# Designing a minibinder against QueE

The target is 7-carboxy-7-deazaguanine synthase (QueE) from Hyperthermus butylicus.

Target sequence: MSRSARRKTSALNTVLRVVEVFASIQGEGPFTGTYSVFVRLAGCNLRCPFCDTRYAWSLEAGKPLGVEELVEEIARYEPSLVVITGGEPLLQRHPLNSLVEGLESLGLRVQLETNGILPAPARDEQLWRVYHVVSPKDVPVRVPGAKLHPSWVDYARATGRAWFKFLVANEQHVREVAEYVAKLGIPRSRVYIMPLTPEKLDMKELLELHSRIASLAVKWRLNFSPRLHLLVQLP

Starting binder sequence: GSLEELFEEFLEITYEMLEHIYKAMDAAERGDEETAKKHIEEALKLSEKLLEIARKAGSPELEKLARHLHETIKEMKEAFEKGDFERAIELMWEIIETVFEIIDIIES

All structures and binding outcomes described here come from computational prediction, and none has been measured.

## Along the binder's first helix

Is D26E/E29K/F100W harmful or helpful? Neither, apparently: predicted binding is as poor as at the start. This candidate lengthens an acid and reverses a charge on helix 1, and enlarges a ring on helix 4. Neither design can be placed reliably on the target, so the starting sequence remains the template, the design on which changes are made.

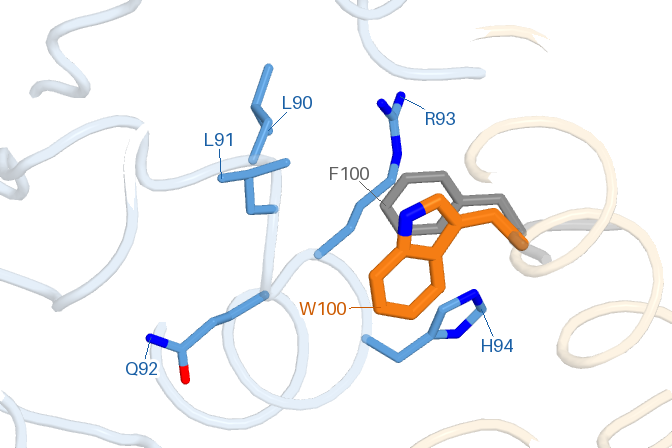
F100W near target L90 to H94, with the old binder laid onto the new pose, the old side chain gray, the new one orange and target residues blue. Here and below, any dashes link polar atoms that lie close in one sampled model; the discussion ignores those that don't recur across predictions.

What happens to predicted affinity with E19W/D26E/E29K? It stays just as low. The same pair of changes, now with a bulky tryptophan on helix 1, still yields no dependable contacts to interpret. The template stays.

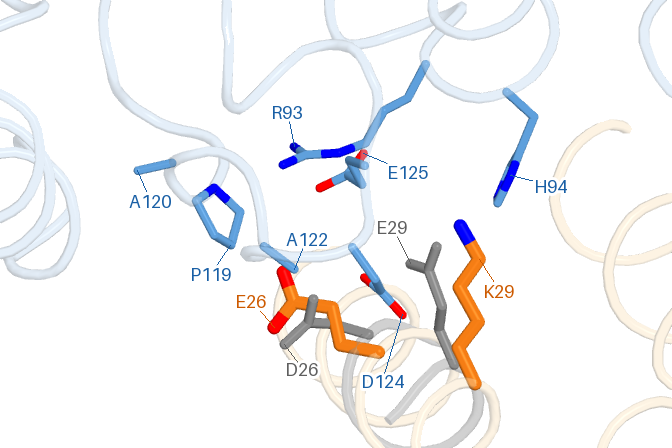
D26E and E29K near target R93, H94, D124 and E125, with the old binder overlaid on the new pose.

How does L11Y/D26E/E29K alter the way the binder recognises the target? Predicted recognition improves greatly, and this becomes the template. Binder E26 hydrogen-bonds to target H94 and N97, while binder K29 forms a salt bridge with target E101. Both were present in the earlier candidates, which points to a role for binder Y11. Yet it makes no consistent target contact, so its influence may be indirect.

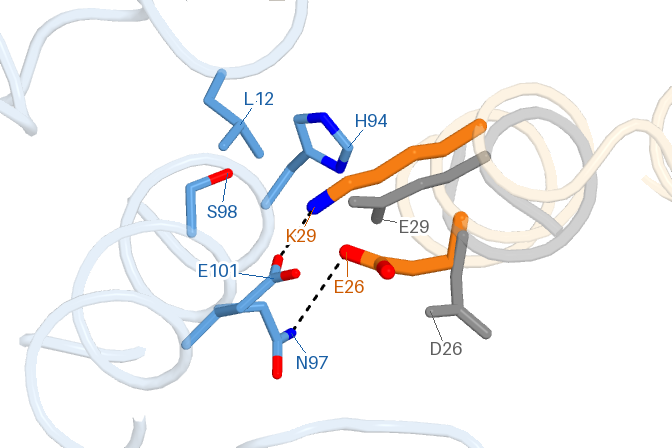
D26E and E29K near target H94, N97 and E101, with the old binder overlaid on the new pose.

What is the predicted effect of Y11L/E26L on binding? Probably negative, so the template stays. The binder shifts, and its L26 lies against target D124 and E125. Leucine cannot make the glutamate's hydrogen bonds to target H94 and N97, a plausible cost, although binder position 11 changes too.

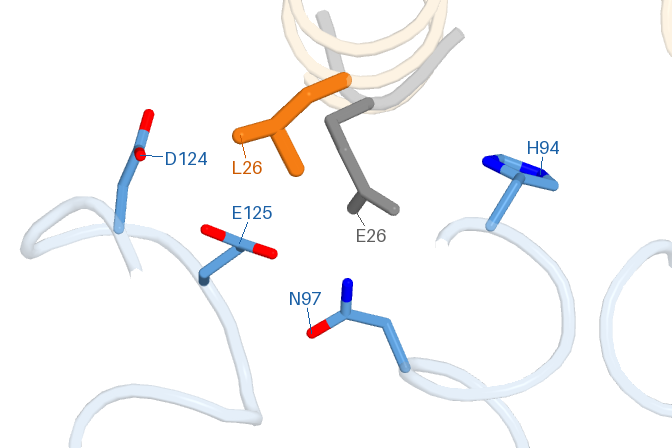
E26L with target H94, N97, D124 and E125.

Is E26N alone harmful or helpful? Very harmful, the prediction suggests. The shorter, neutral side chain hydrogen-bonds to target D124 instead of H94 and N97. Binder Y22 and M25 also leave target H94, and binder K29 loses its salt bridge. New contacts with target K147 and L12 apparently cannot compensate.

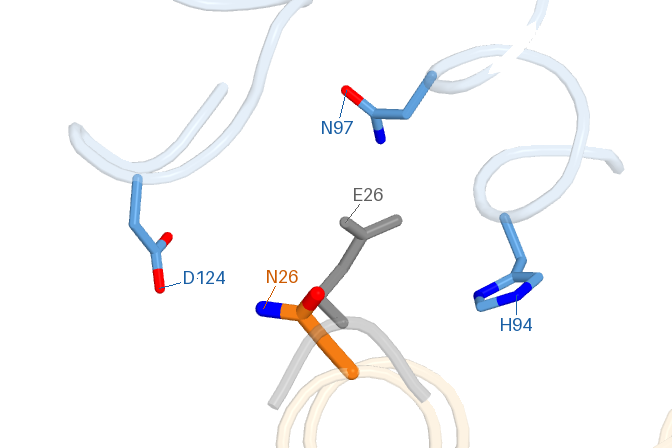
E26N with target H94, N97 and D124.

## The binder's fourth helix and position 11

How does predicted affinity respond to Y11L/D104W? It falls steeply, and the binder has no reliable placement. In the template, D104 on helix 4 forms a salt bridge with R47 in a target loop. Tryptophan removes that charge pairing and adds bulk, though the loss of binder Y11 may share the blame.

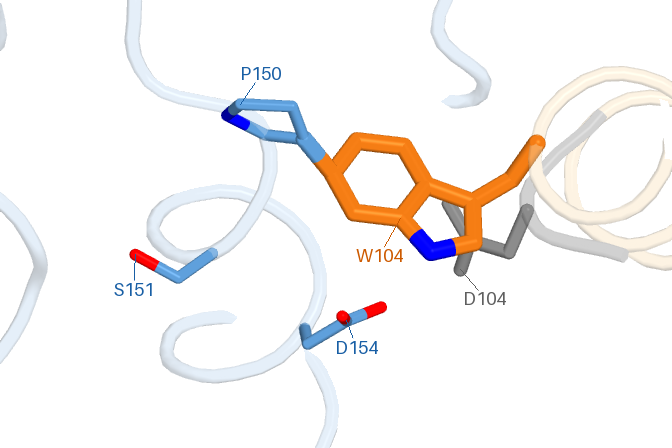
D104W near target P150, S151 and D154, with the old binder overlaid on the new pose.

How does Y11F alter recognition of the target? Modelled recognition improves, and F11 enters the template. The change removes only a hydroxyl, leaving a more hydrophobic ring on helix 1. Neither residue consistently touches the target, so the contacts do not explain the gain.

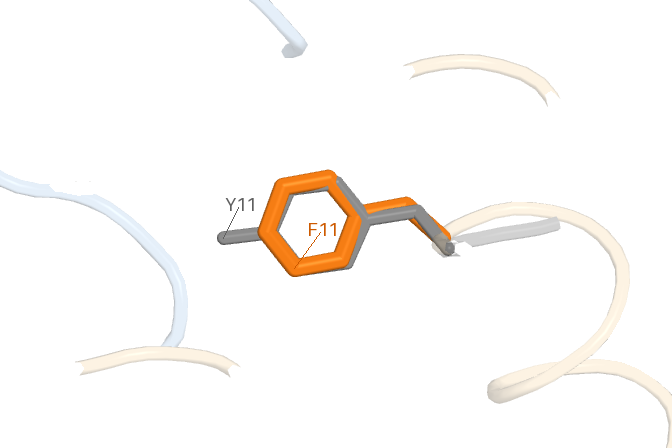
Y11F, with no target residue near enough to draw.

What is the effect of F11L/E97Y on predicted binding? Strongly negative. Binder E97, on helix 4, only grazes target R17 and L59, yet this candidate has no convincing docked position. An acid may suit the arginine's neighbourhood better than a large ring does, but that cannot be separated from the change at binder position 11.

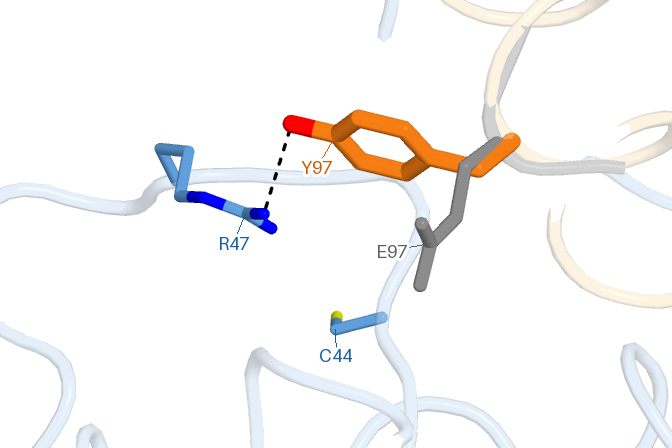
E97Y near target C44 and R47, with the old binder overlaid on the new pose.

Does F11L/W93F harm or help? It greatly harms predicted binding, leaving the placement uncertain. In the template, W93 on helix 4 rests against target V15, R17, L59 and Q92. The smaller phenylalanine may be unable to span this patch, although F11L again clouds the comparison.

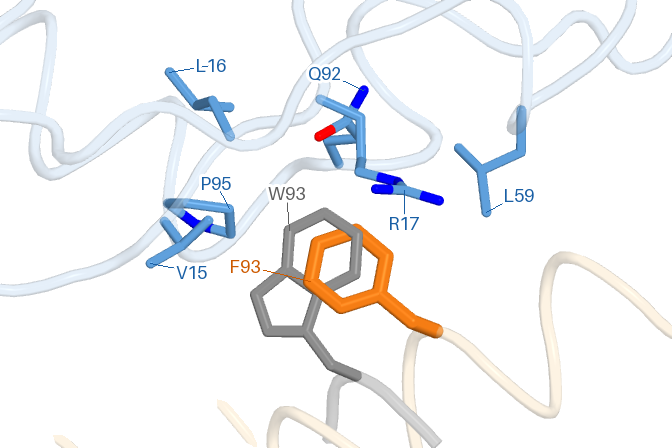
W93F with target V15, R17, L59, Q92 and P95.

## Around target H94 and the G43 to R47 loop

Where does predicted affinity go with F11L/M25L? It rises, and both changes are carried forward. On helix 1, L25 sits against target H94 as methionine did, while binder I89 loses contact with target N13. Nothing here clearly explains the gain. The result does show that binder position 11 need not be aromatic, which casts more suspicion on the helix 4 changes previously paired with leucine there.

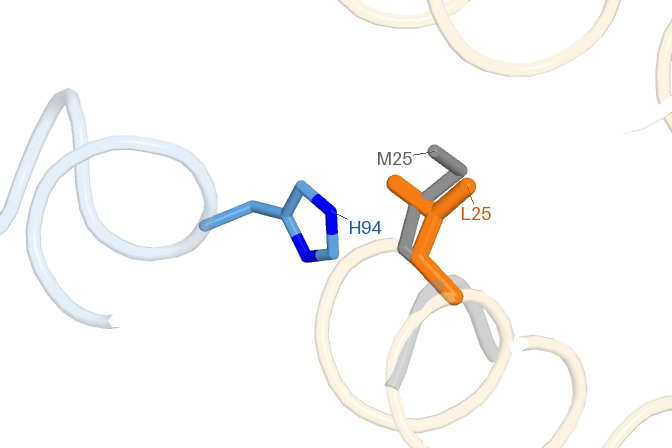
M25L beside target H94.

How does I96N/F100V affect recognition? Predicted recognition worsens sharply. On helix 4, F100 covers target G43, C44, L59 and L91, whereas valine reaches only L59. Binder N96 replaces light hydrophobic contact with a hydrogen bond to the backbone of target L91. The binder shifts, gaining contacts along helix 1 but pulling its Y22 and L25 off target H94 and breaking Y22's hydrogen bond. Those losses may outweigh the gains.

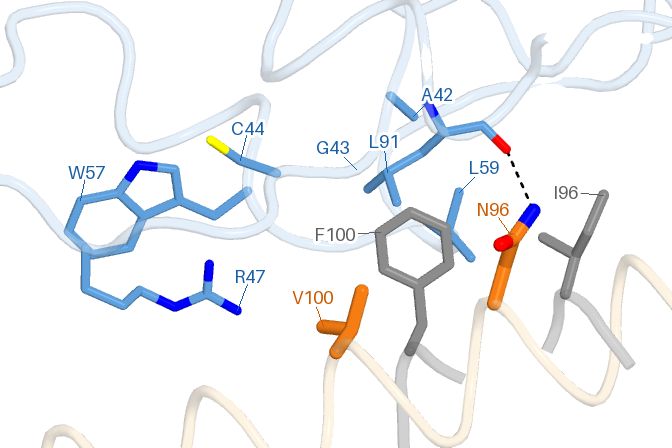
I96N and F100V with target G43, C44, L59 and L91.

What is the predicted effect of L25M/D104E on binding? Neutral, roughly, so the template stays. Binder M25 still meets target H94, and binder E104 keeps the salt bridge to target R47, while some contacts come and go elsewhere. The flexible arginine seems to accept an acid of either length.

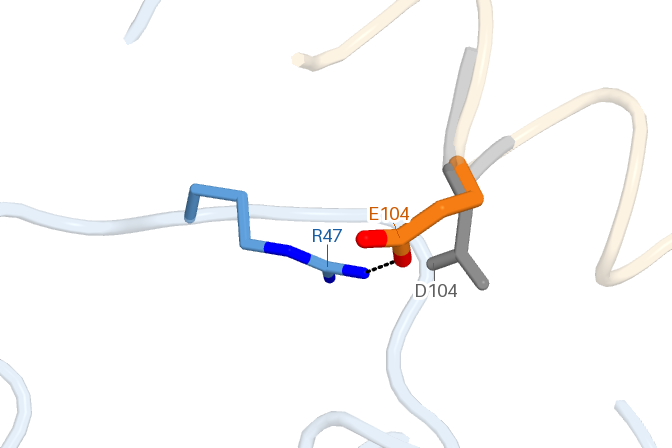
D104E beside target R47.

## Facing target R93, D124 and the surrounding loops

Is E19Y/L25M harmful or helpful? Very harmful, according to the prediction. In the template, E19 on helix 1 lies against target R93 and P119 and forms a salt bridge with the arginine. The candidate has no trustworthy placement. Losing that charge pair is a likely cause, since L25M is tolerated in the preceding candidate.

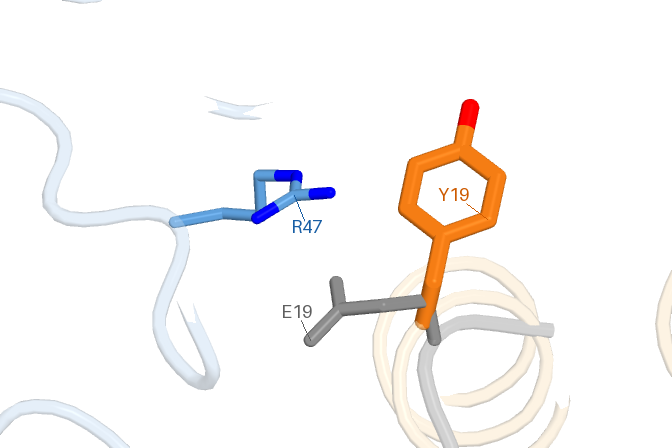
E19Y near target R47, with the old binder overlaid on the new pose.

What does Y22E/E26T do to predicted affinity? It holds about steady, and the template is retained. On helix 1, position 22 trades a hydrogen bond to the backbone of target L91 for bonds to H94 and N97, but brings a negative charge near target E125. Binder position 26 gives up its bond to target H94 and touches D124. Together with new contacts to target N45 and R3, these gains and costs may cancel.

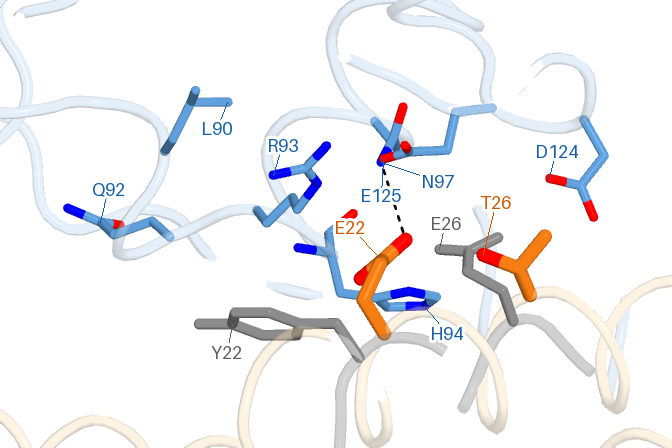
Y22E and E26T with target R93, H94, N97, D124 and E125.

How does L25M/E107N alter recognition? Modelled recognition improves slightly, and both changes join the template. Near the end of helix 4, E107 only brushes target N45, R47 and P144, whereas the shorter, neutral asparagine settles against R47. Binder M25 keeps the contact with target H94. The closer fit at target R47 may help, though neither change is tested alone.

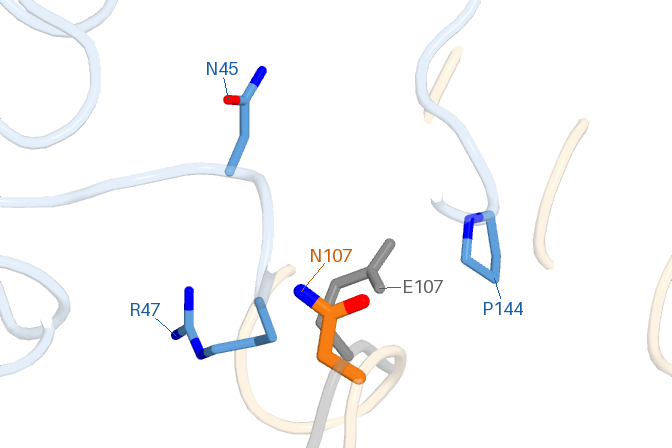
E107N with target N45, R47 and P144.

What is the expected effect of E19L/N107E on binding? Strongly negative, with no dependable arrangement of the complex. Leucine at binder position 19 cannot keep the salt bridge to target R93, and N107E removes the asparagine resting on target R47. Either loss could contribute.

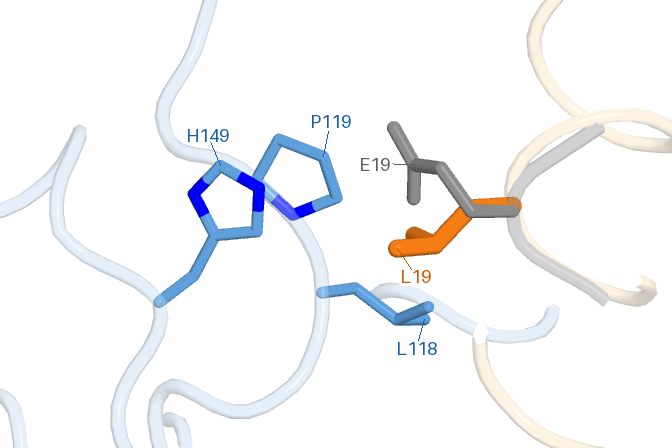
E19L near target L118, P119 and H149, with the old binder overlaid on the new pose.

Is E19Y/E26Q/F100L harmful or helpful? Helpful, the prediction suggests, and all three changes are kept. The binder shifts: its Y19 lies against target R93 and P119, its Q26 leaves target H94 to hydrogen-bond with the side chain and backbone of D124, and its L100 retains only target L59. Binder K23 gains a salt bridge to target D124, and binder Y22 moves from target H94 toward L90 and L91, while the bridge to target E101 is lost.

Thus neither the acid at binder position 19 nor the ring at 100 is indispensable. Tyrosine at 19 may suit this shifted arrangement, with new bonds at target D124 making up for lost charge pairs, but no single change can take the credit.

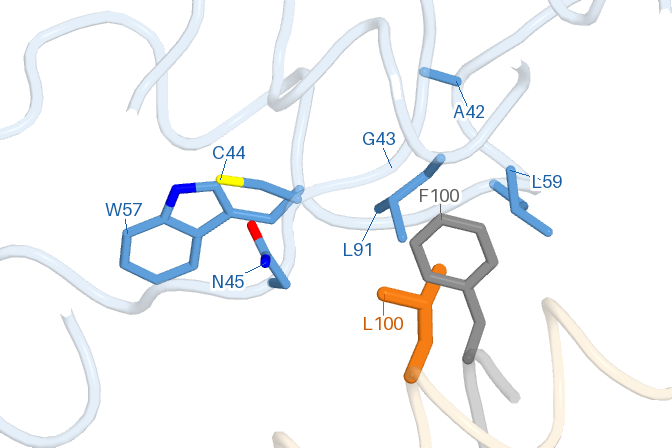
F100L with target G43, C44, L59 and L91.

How does predicted affinity change with L11N? It drops steeply, and the binder can no longer be placed with confidence. Binder L11 only skims target G145, so direct contact explains little. Since leucine, phenylalanine and tyrosine all appear here in improved candidates, a large, mostly hydrophobic side chain may support the binder's own helix packing in a way that asparagine cannot.

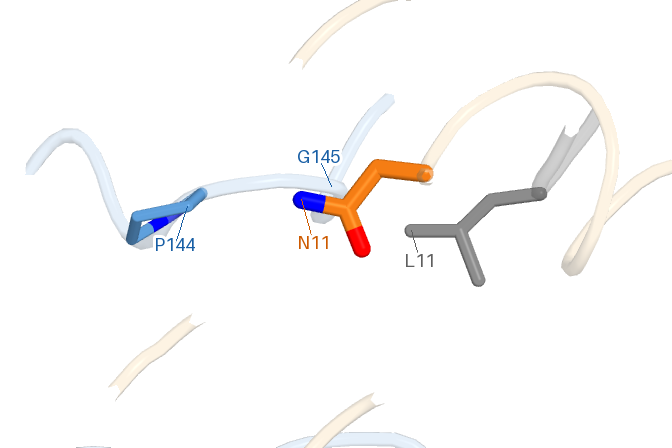
L11N with target P144 and G145.

## The interface as a whole

The best design overall differs from the start by E19Y/D26Q/E29K/F100L/E107N. Its predicted binding is far better, and its interface is modelled with confidence.

Final binder sequence: GSLEELFEEFLEITYEMLYHIYKAMQAAKRGDEETAKKHIEEALKLSEKLLEIARKAGSPELEKLARHLHETIKEMKEAFEKGDFERAIELMWEIIETVLEIIDIINS

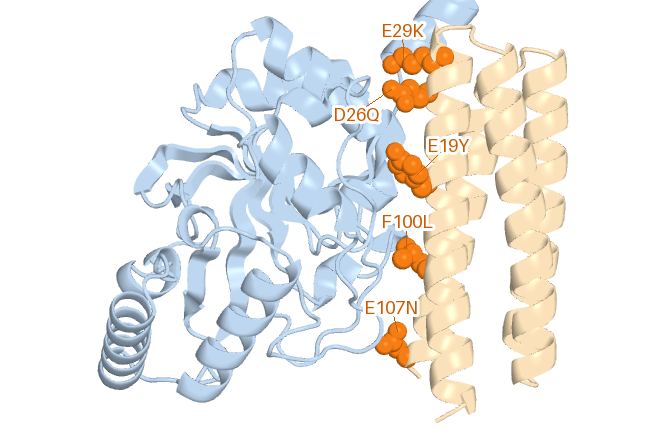
The final complex, with the target pale blue, the binder pale orange and side chains that differ from the start as orange spheres.

The predictions favor a binder that presents helices 1 and 4, combining aromatic packing with polar partners for the target's charged loop residues. On helix 1, Y15 meets target N45, I117 and L118, binder Y19 covers target R93 and P119, and binder Y22 hydrogen-bonds to the target backbone at L90 and L91. Methionine or leucine at binder position 25 suits target H94, which binder K29 also touches. The acidic target D124 is met by the binder's basic K23 and R30 and the amide of its Q26.

On helix 4, the predictions favor tryptophan at 93 against target R17, L59, Q92 and P95, with binder E97 and a sizeable hydrophobic residue at 100 beside target L59. Target R47 is well served by an acid at binder position 104, with binder N107 alongside.

They disfavor asparagine at binder position 11 and, in the arrangement tested, at 26. Less certainly, because these changes come with others, they argue against shrinking binder W93, placing large rings at 97 or 104, and combining I96N with F100V. Giving up the acid at binder position 19 is favored only in the candidate that also carries Q26 and L100, so those residues are best considered as a set.